The target is L-rhamnose-binding lectin ELEL-1, from Acroporidae.

Target sequence: MRVELYGCCDFLSIIVCEGQTKEIRCESASKIRVLWANYGRLHRKTCPHSSIKTIDCRASTSLNNVRNICQDKTACTLRSNSGSFGGDPCGGTYKYLLVGYKCEN

Starting antibody Fv, numbered sequentially along each chain: VH: QVQLVQSGAEVKKPGASVKVSCETSGYTFTDDLISWVRQAPGHGLEWMGWIDPEDGDTNYAQKLQGRVTMTTDTSTSTAYMELRSLRSDDTAVYYCARGEKIMFILDYWGQGTLVTVSS VL: DIQMTQSPSSVSASVGDRVTITCRASQGIIFLLAWFQHKPGKAPKLLIYAAENLKSGVPSRFSGSGSGTDFTLTISSLQPEDFATYYCQQDHRGTFTFGQGTRLEIK

All structures and effects here come from computational prediction, and real binding may differ.

## Mutant 1

We begin with light-chain tyrosine 49 to phenylalanine and leucine 54 to isoleucine. Framework Tyr49 hydrogen-bonds to target Asp10 and rests against Phe11 and Leu35; Leu54, in CDR-L2, grazes the target.

Predicted binding is essentially unchanged, so we keep the starting baseline. Phe49 lies against target Phe11 and Trp36, and Ile54 makes no lasting contact. The hydroxyl seems dispensable, perhaps because light-chain Lys55 now pairs with Asp10.

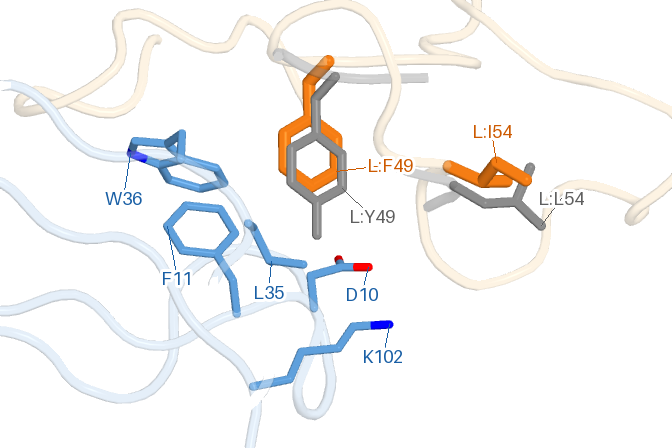
Light-chain substitutions at 49 and 54 near target Asp10, Phe11 and Trp36, with old side chains gray, new ones orange and target residues blue. Each close-up shows one of several predicted models, with close polar atoms joined by dashes; a bond that most other predictions lack is treated as absent in the text.

## Mutant 2

Next is light-chain leucine 54 to phenylalanine alone. The leucine only brushes target Asp10 and Lys102.

Predicted affinity falls, and we discard the mutant. The ring scarcely reaches target Cys9, while light-chain Glu52 and Asn53 lose their polar contacts. Since isoleucine was tolerated, the larger ring may be disturbing CDR-L2.

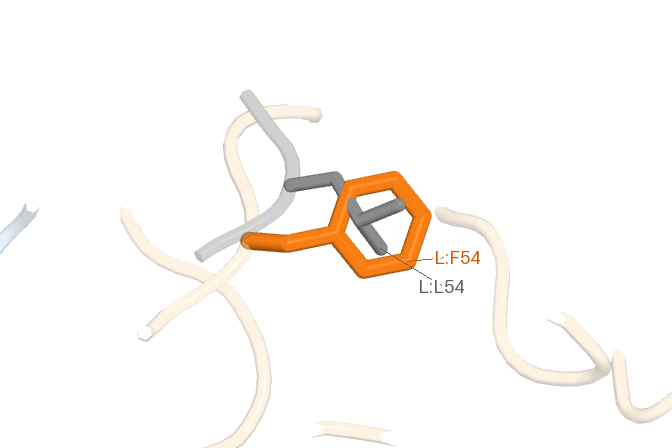
Light-chain leucine 54 to phenylalanine, with no target residue near enough to draw.

## Mutant 3

Now take heavy-chain phenylalanine 104 to tryptophan, in CDR-H3, with light-chain alanine 50 to threonine, in CDR-L2. The old residues touch target His43 and Trp36, respectively.

This pair is predicted to bind worse and is dropped. Both keep their partners, but the antibody shifts position. Added bulk at either site could be responsible.

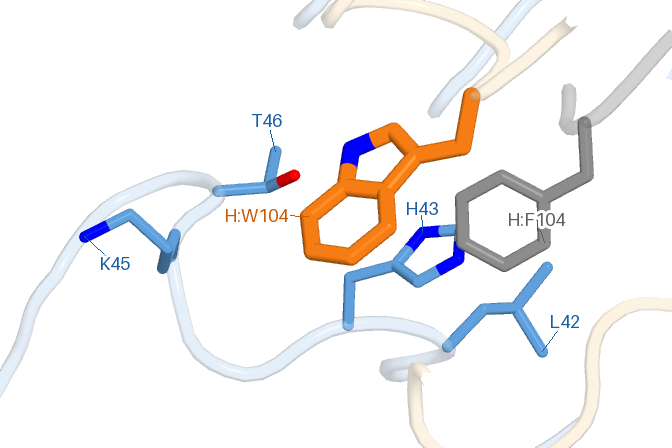
Heavy-chain phenylalanine 104 to tryptophan beside target Leu42, His43 and Lys45.

## Mutant 4

Here we try light-chain serine 56 to glycine and arginine 93 to serine. Ser56, in CDR-L2, hydrogen-bonds through its backbone to target Asp10; Arg93, in CDR-L3, lies along target Ile55 and Asp56.

Predicted binding is about the same, and the baseline stands. Gly56 hardly meets Asp10, and Ser93 retains only Ile55, suggesting that the lost contacts contribute little.

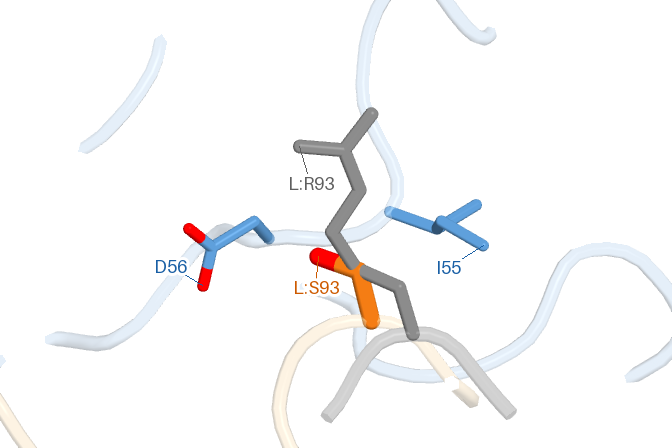
Light-chain arginine 93 to serine beside target Ile55 and Asp56.

## Mutant 5

In CDR-H3, we change heavy-chain glutamate 100 to leucine and isoleucine 105 to tyrosine. Both old residues touch target Phe11.

Predicted binding is improved, making this the new baseline. The antibody shifts, both replacements contact Phe11, and Leu100 also reaches target Tyr6. Removing a charge from this aromatic patch plausibly helps, though we cannot separate the two substitutions.

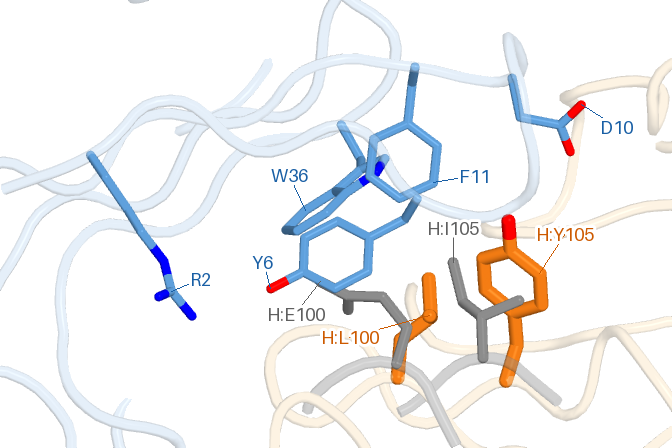
The heavy-chain substitutions at 100 and 105 near target Tyr6, Asp10 and Phe11.

## Mutant 6

Consider light-chain glycine 94 to glutamate. This CDR-L3 glycine has no consistent target contact.

Predicted affinity rises, and we carry Glu94 forward. It forms a salt bridge with target Arg44, hydrogen-bonds to that residue's backbone and leans against Ile55. This lone substitution earns the credit, probably by bringing an acid to a basic loop.

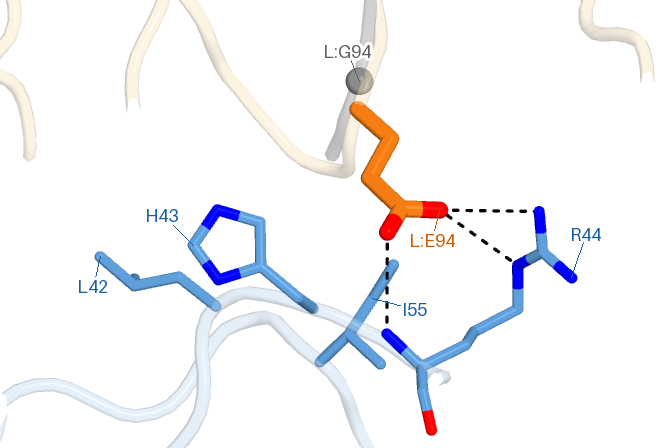
Light-chain glycine 94 to glutamate near target His43, Arg44 and Ile55.

## Mutant 7

We pair heavy-chain lysine 101 to glutamine with light-chain glutamate 94 to arginine. Lys101, in CDR-H3, hydrogen-bonds through its backbone to target His43, while Glu94 holds target Arg44.

Predicted binding is weaker, so both are rejected. Gln101 hydrogen-bonds to His43, but Arg94 keeps only Ile55, and heavy-chain Asp57 loses its salt bridges to target Arg44 and Lys45. Reversing the charge beside that basic loop is the likely cost.

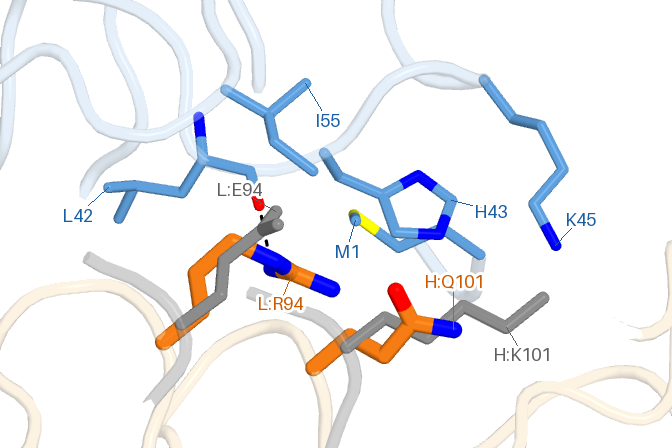
Light-chain glutamate 94 to arginine and heavy-chain lysine 101 to glutamine near target His43, Lys45 and Ile55, with the old antibody overlaid on the new pose.

## Mutant 8

In CDR-L2, we make light-chain alanine 50 to tryptophan and lysine 55 to asparagine. Ala50 sits against target Trp36, and Lys55 forms a salt bridge with target Asp10.

Predicted affinity falls sharply, and the baseline stays. Trp50 touches target Phe11, Leu35, Trp36 and Gly100, yet heavy-chain Met103 loses Trp36, and Asn55 leaves Asp10. Crowding, the missing salt bridge, or both may outweigh the added contact.

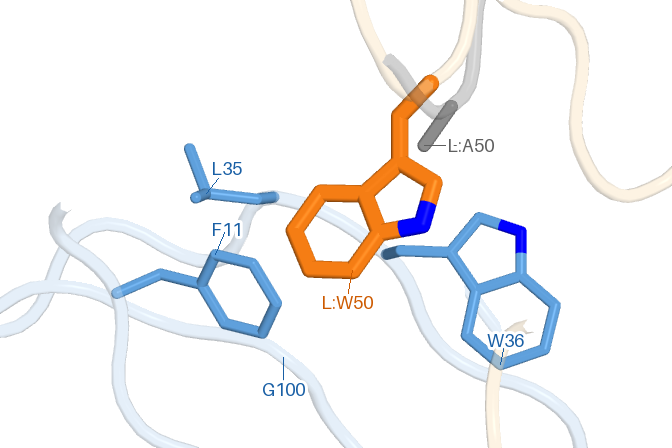
Light-chain alanine 50 to tryptophan among target Phe11, Leu35, Trp36 and Gly100.

## Mutant 9

Next come light-chain phenylalanine 31 to methionine and tyrosine 49 to glutamate. Phe31, in CDR-L1, contacts target Trp36 and Arg58; Tyr49 contacts target Phe11.

Predicted binding is reduced, and neither is kept. Met31 touches only target Asn38, while Glu49 still meets Phe11 but sits near the negative Asp10. Repulsion and the loss of two rings are both plausible causes.

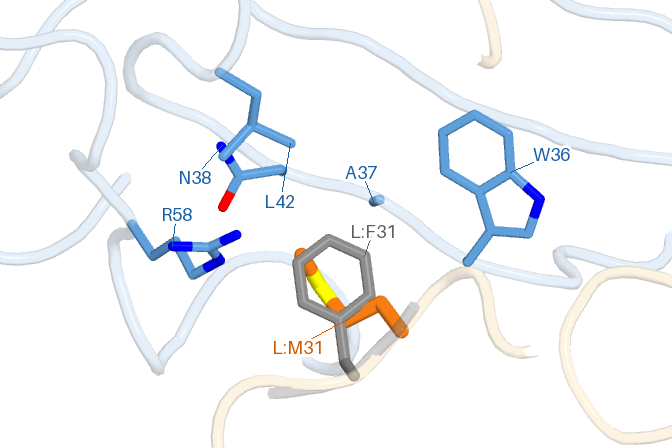
Light-chain phenylalanine 31 to methionine near target Trp36, Asn38 and Arg58.

## Mutant 10

We combine heavy-chain leucine 100 to glutamate with light-chain asparagine 53 to threonine. Leu100 covers target Tyr6 and Phe11; Asn53, in CDR-L2, hydrogen-bonds to the backbone of target Leu35.

The mutant is predicted to bind worse, so we set it aside. Both replacements now only skim their partners. Charge probably suits the aromatic patch poorly, though the lost hydrogen bond may also matter.

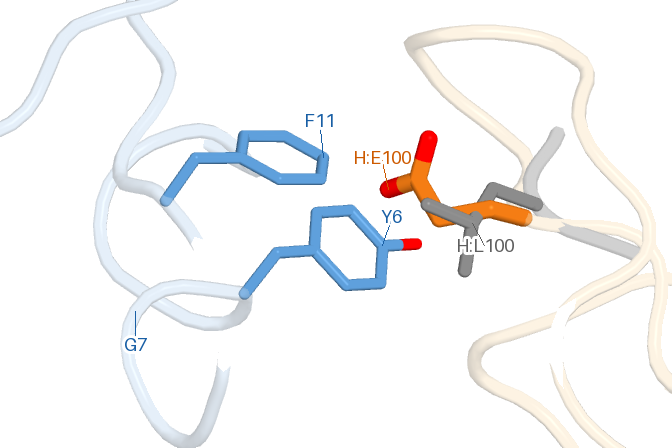
Heavy-chain leucine 100 to glutamate near target Tyr6 and Phe11.

## Mutant 11

Now we test heavy-chain aspartate 55 to glutamine and light-chain isoleucine 30 to valine. Asp55, in CDR-H2, pairs with target Lys45; Ile30, in CDR-L1, grazes target Arg58.

Predicted binding holds about level, and we retain the baseline. Val30 still grazes Arg58, but Gln55 gives up its salt bridge, and heavy-chain Asp57 and light-chain Glu94 lose theirs to target Arg44. The contacts don't explain why this costs so little.

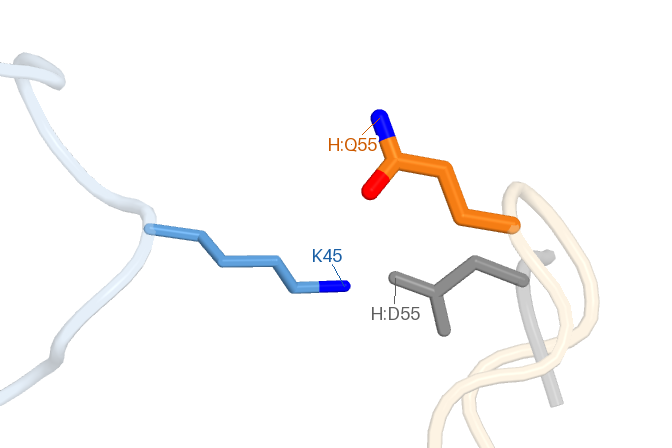
Heavy-chain aspartate 55 to glutamine beside target Lys45.

## Mutant 12

Take heavy-chain leucine 100 to glutamine with light-chain serine 56 to asparagine. Leu100 touches target Tyr6 and Phe11, and the Ser56 backbone bonds to target Asp10.

Predicted affinity hardly moves, so the baseline remains. Gln100 keeps Phe11, while Asn56 preserves the backbone bond and adds a hydrogen bond to target Lys102. Position 100 may simply need to be uncharged, unless Asn56 is masking a loss.

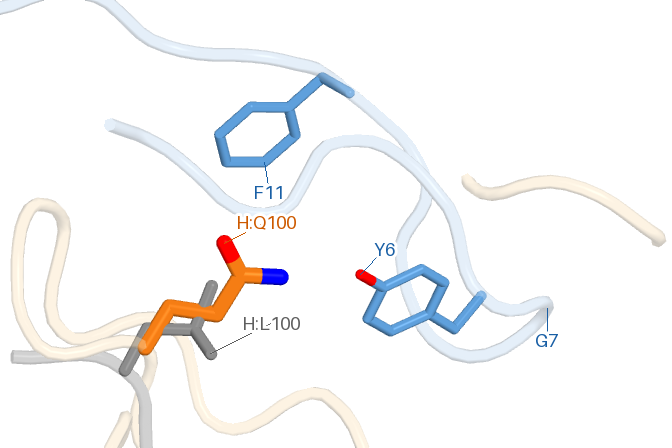
Heavy-chain leucine 100 to glutamine near target Tyr6 and Phe11.

## Mutant 13

Here the substitutions are heavy-chain tyrosine 105 to isoleucine and light-chain leucine 32 to phenylalanine. Tyr105 hydrogen-bonds to target Asp10 and contacts Phe11; Leu32, in CDR-L1, brushes target Trp36 and Leu42.

Predicted binding is effectively unchanged, and neither is adopted. Ile105 loses steady contact, while Phe32 settles against Trp36 and Leu42. The effects may cancel, or both may be small.

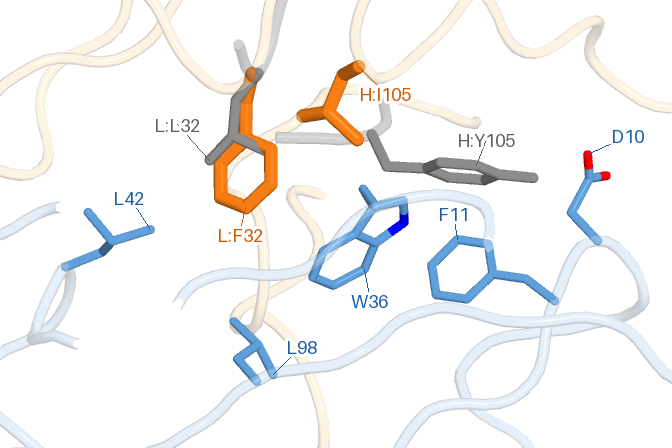
The substitutions at light-chain 32 and heavy-chain 105 near target Asp10, Phe11, Trp36 and Leu42.

## Mutant 14

We turn to heavy-chain lysine 101 to proline and light-chain histidine 92 to leucine. The Lys101 backbone bonds to target His43; His92, in CDR-L3, hydrogen-bonds to target Asp56.

Predicted binding is stronger, and this becomes the baseline. Both hydrogen bonds disappear, though Leu92 still touches Asp56. Heavy-chain Leu100 trades target Tyr6 for Cys9, and heavy-chain Tyr105 gains Cys9 and a bond to the Asp10 backbone. Proline may stiffen CDR-H3 favorably, but neither substitution is tested alone.

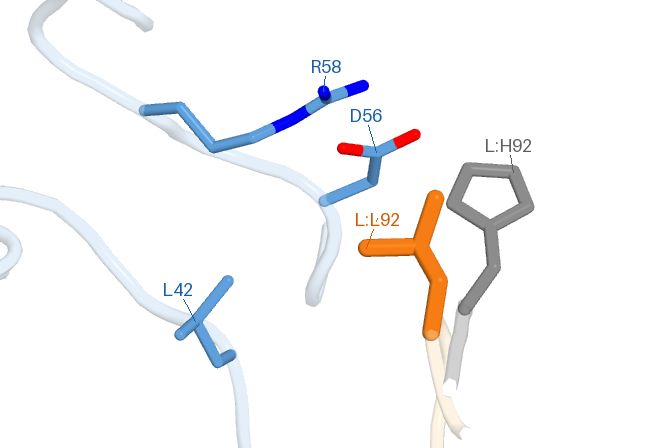
Light-chain histidine 92 to leucine near target Leu42, Asp56 and Arg58.

## Mutant 15

Consider heavy-chain leucine 100 to glutamate with light-chain leucine 32 to proline. Leu100 now rests on target Cys9 and Phe11, and Leu32 on target Leu42.

Predicted binding is greatly reduced, and we reject the pair. The antibody shifts, Glu100 moves to target Tyr6, Pro32 moves to Trp36, and heavy-chain Tyr105 loses its new contacts. Charge at 100 is again suspect, and proline may distort CDR-L1.

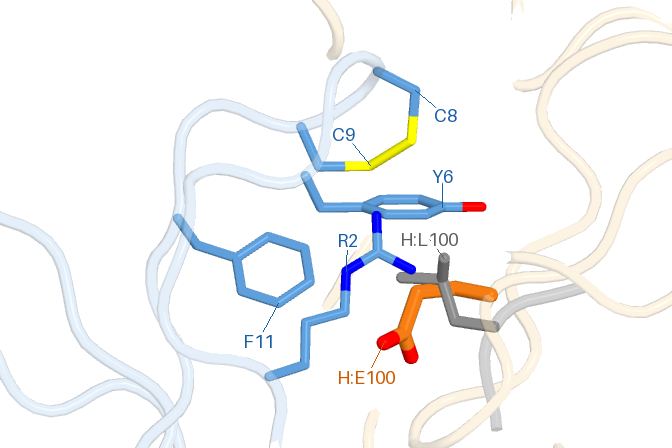
Heavy-chain leucine 100 to glutamate near target Tyr6, Cys9 and Phe11.

## Mutant 16

We try heavy-chain phenylalanine 104 to tryptophan and light-chain glutamate 94 to tryptophan. Phe104 now has no stable target contact, whereas Glu94 engages target His43, Arg44 and Ile55.

This mutant is predicted to bind much worse and is discarded. Trp104 just reaches His43; Trp94 contacts His43 and the Leu42 backbone but abandons Arg44. Losing the acid probably hurts, although Trp104 also accompanied an earlier decline.

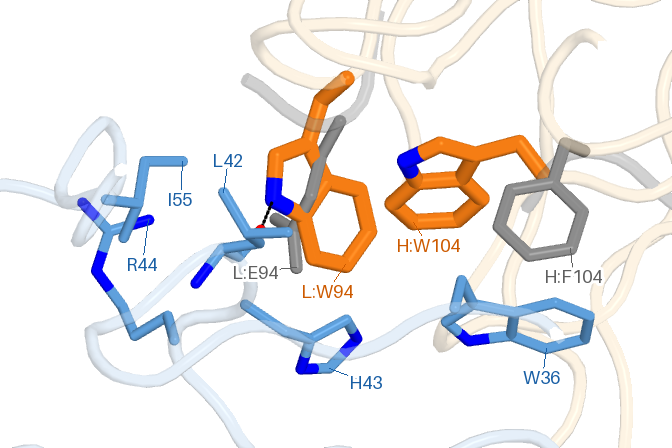
The tryptophan substitutions at light-chain 94 and heavy-chain 104 near target Leu42, His43 and Arg44.

## What the predictions favor

Mutant 14 is the best overall, with a confidently modelled interface and much stronger predicted binding than the start. It carries heavy-chain Leu100, Pro101 and Tyr105, and light-chain Leu92 and Glu94.

Final sequence: VH: QVQLVQSGAEVKKPGASVKVSCETSGYTFTDDLISWVRQAPGHGLEWMGWIDPEDGDTNYAQKLQGRVTMTTDTSTSTAYMELRSLRSDDTAVYYCARGLPIMFYLDYWGQGTLVTVSS VL: DIQMTQSPSSVSASVGDRVTITCRASQGIIFLLAWFQHKPGKAPKLLIYAAENLKSGVPSRFSGSGSGTDFTLTISSLQPEDFATYYCQQDLRETFTFGQGTRLEIK

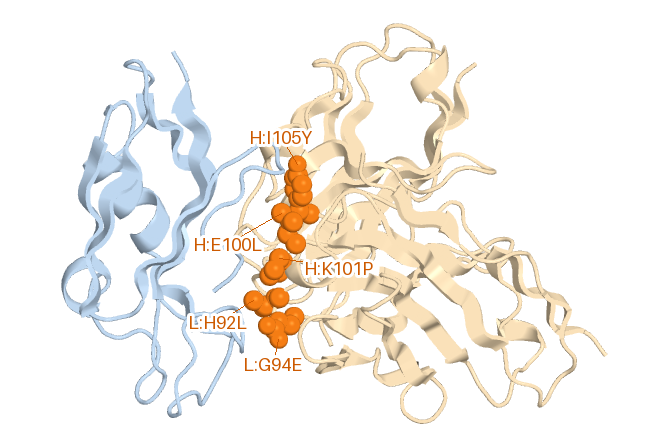
The final complex, target pale blue and antibody pale orange, with substituted side chains as orange spheres.

The predictions favor acids facing target Arg44 and Lys45. Light-chain Glu94 is the clearest case, joined by heavy-chain Asp52, Asp55 and Asp57, although individual salt bridges can be spared.

Around target Cys9 and Phe11, they favor an uncharged heavy-chain residue 100, with Tyr105 alongside and Pro101 in the loop. Around target Trp36, they favor aromatic light-chain residues 31 and 49 and a small residue 50, while light-chain Lys55 complements target Asp10. Much of this evidence comes from paired substitutions.

On the light chain, the predictions argue against glutamate at 49, phenylalanine at 54, proline at 32, and arginine or tryptophan at 94. On the heavy chain, they discourage glutamate at 100 and tryptophan at 104.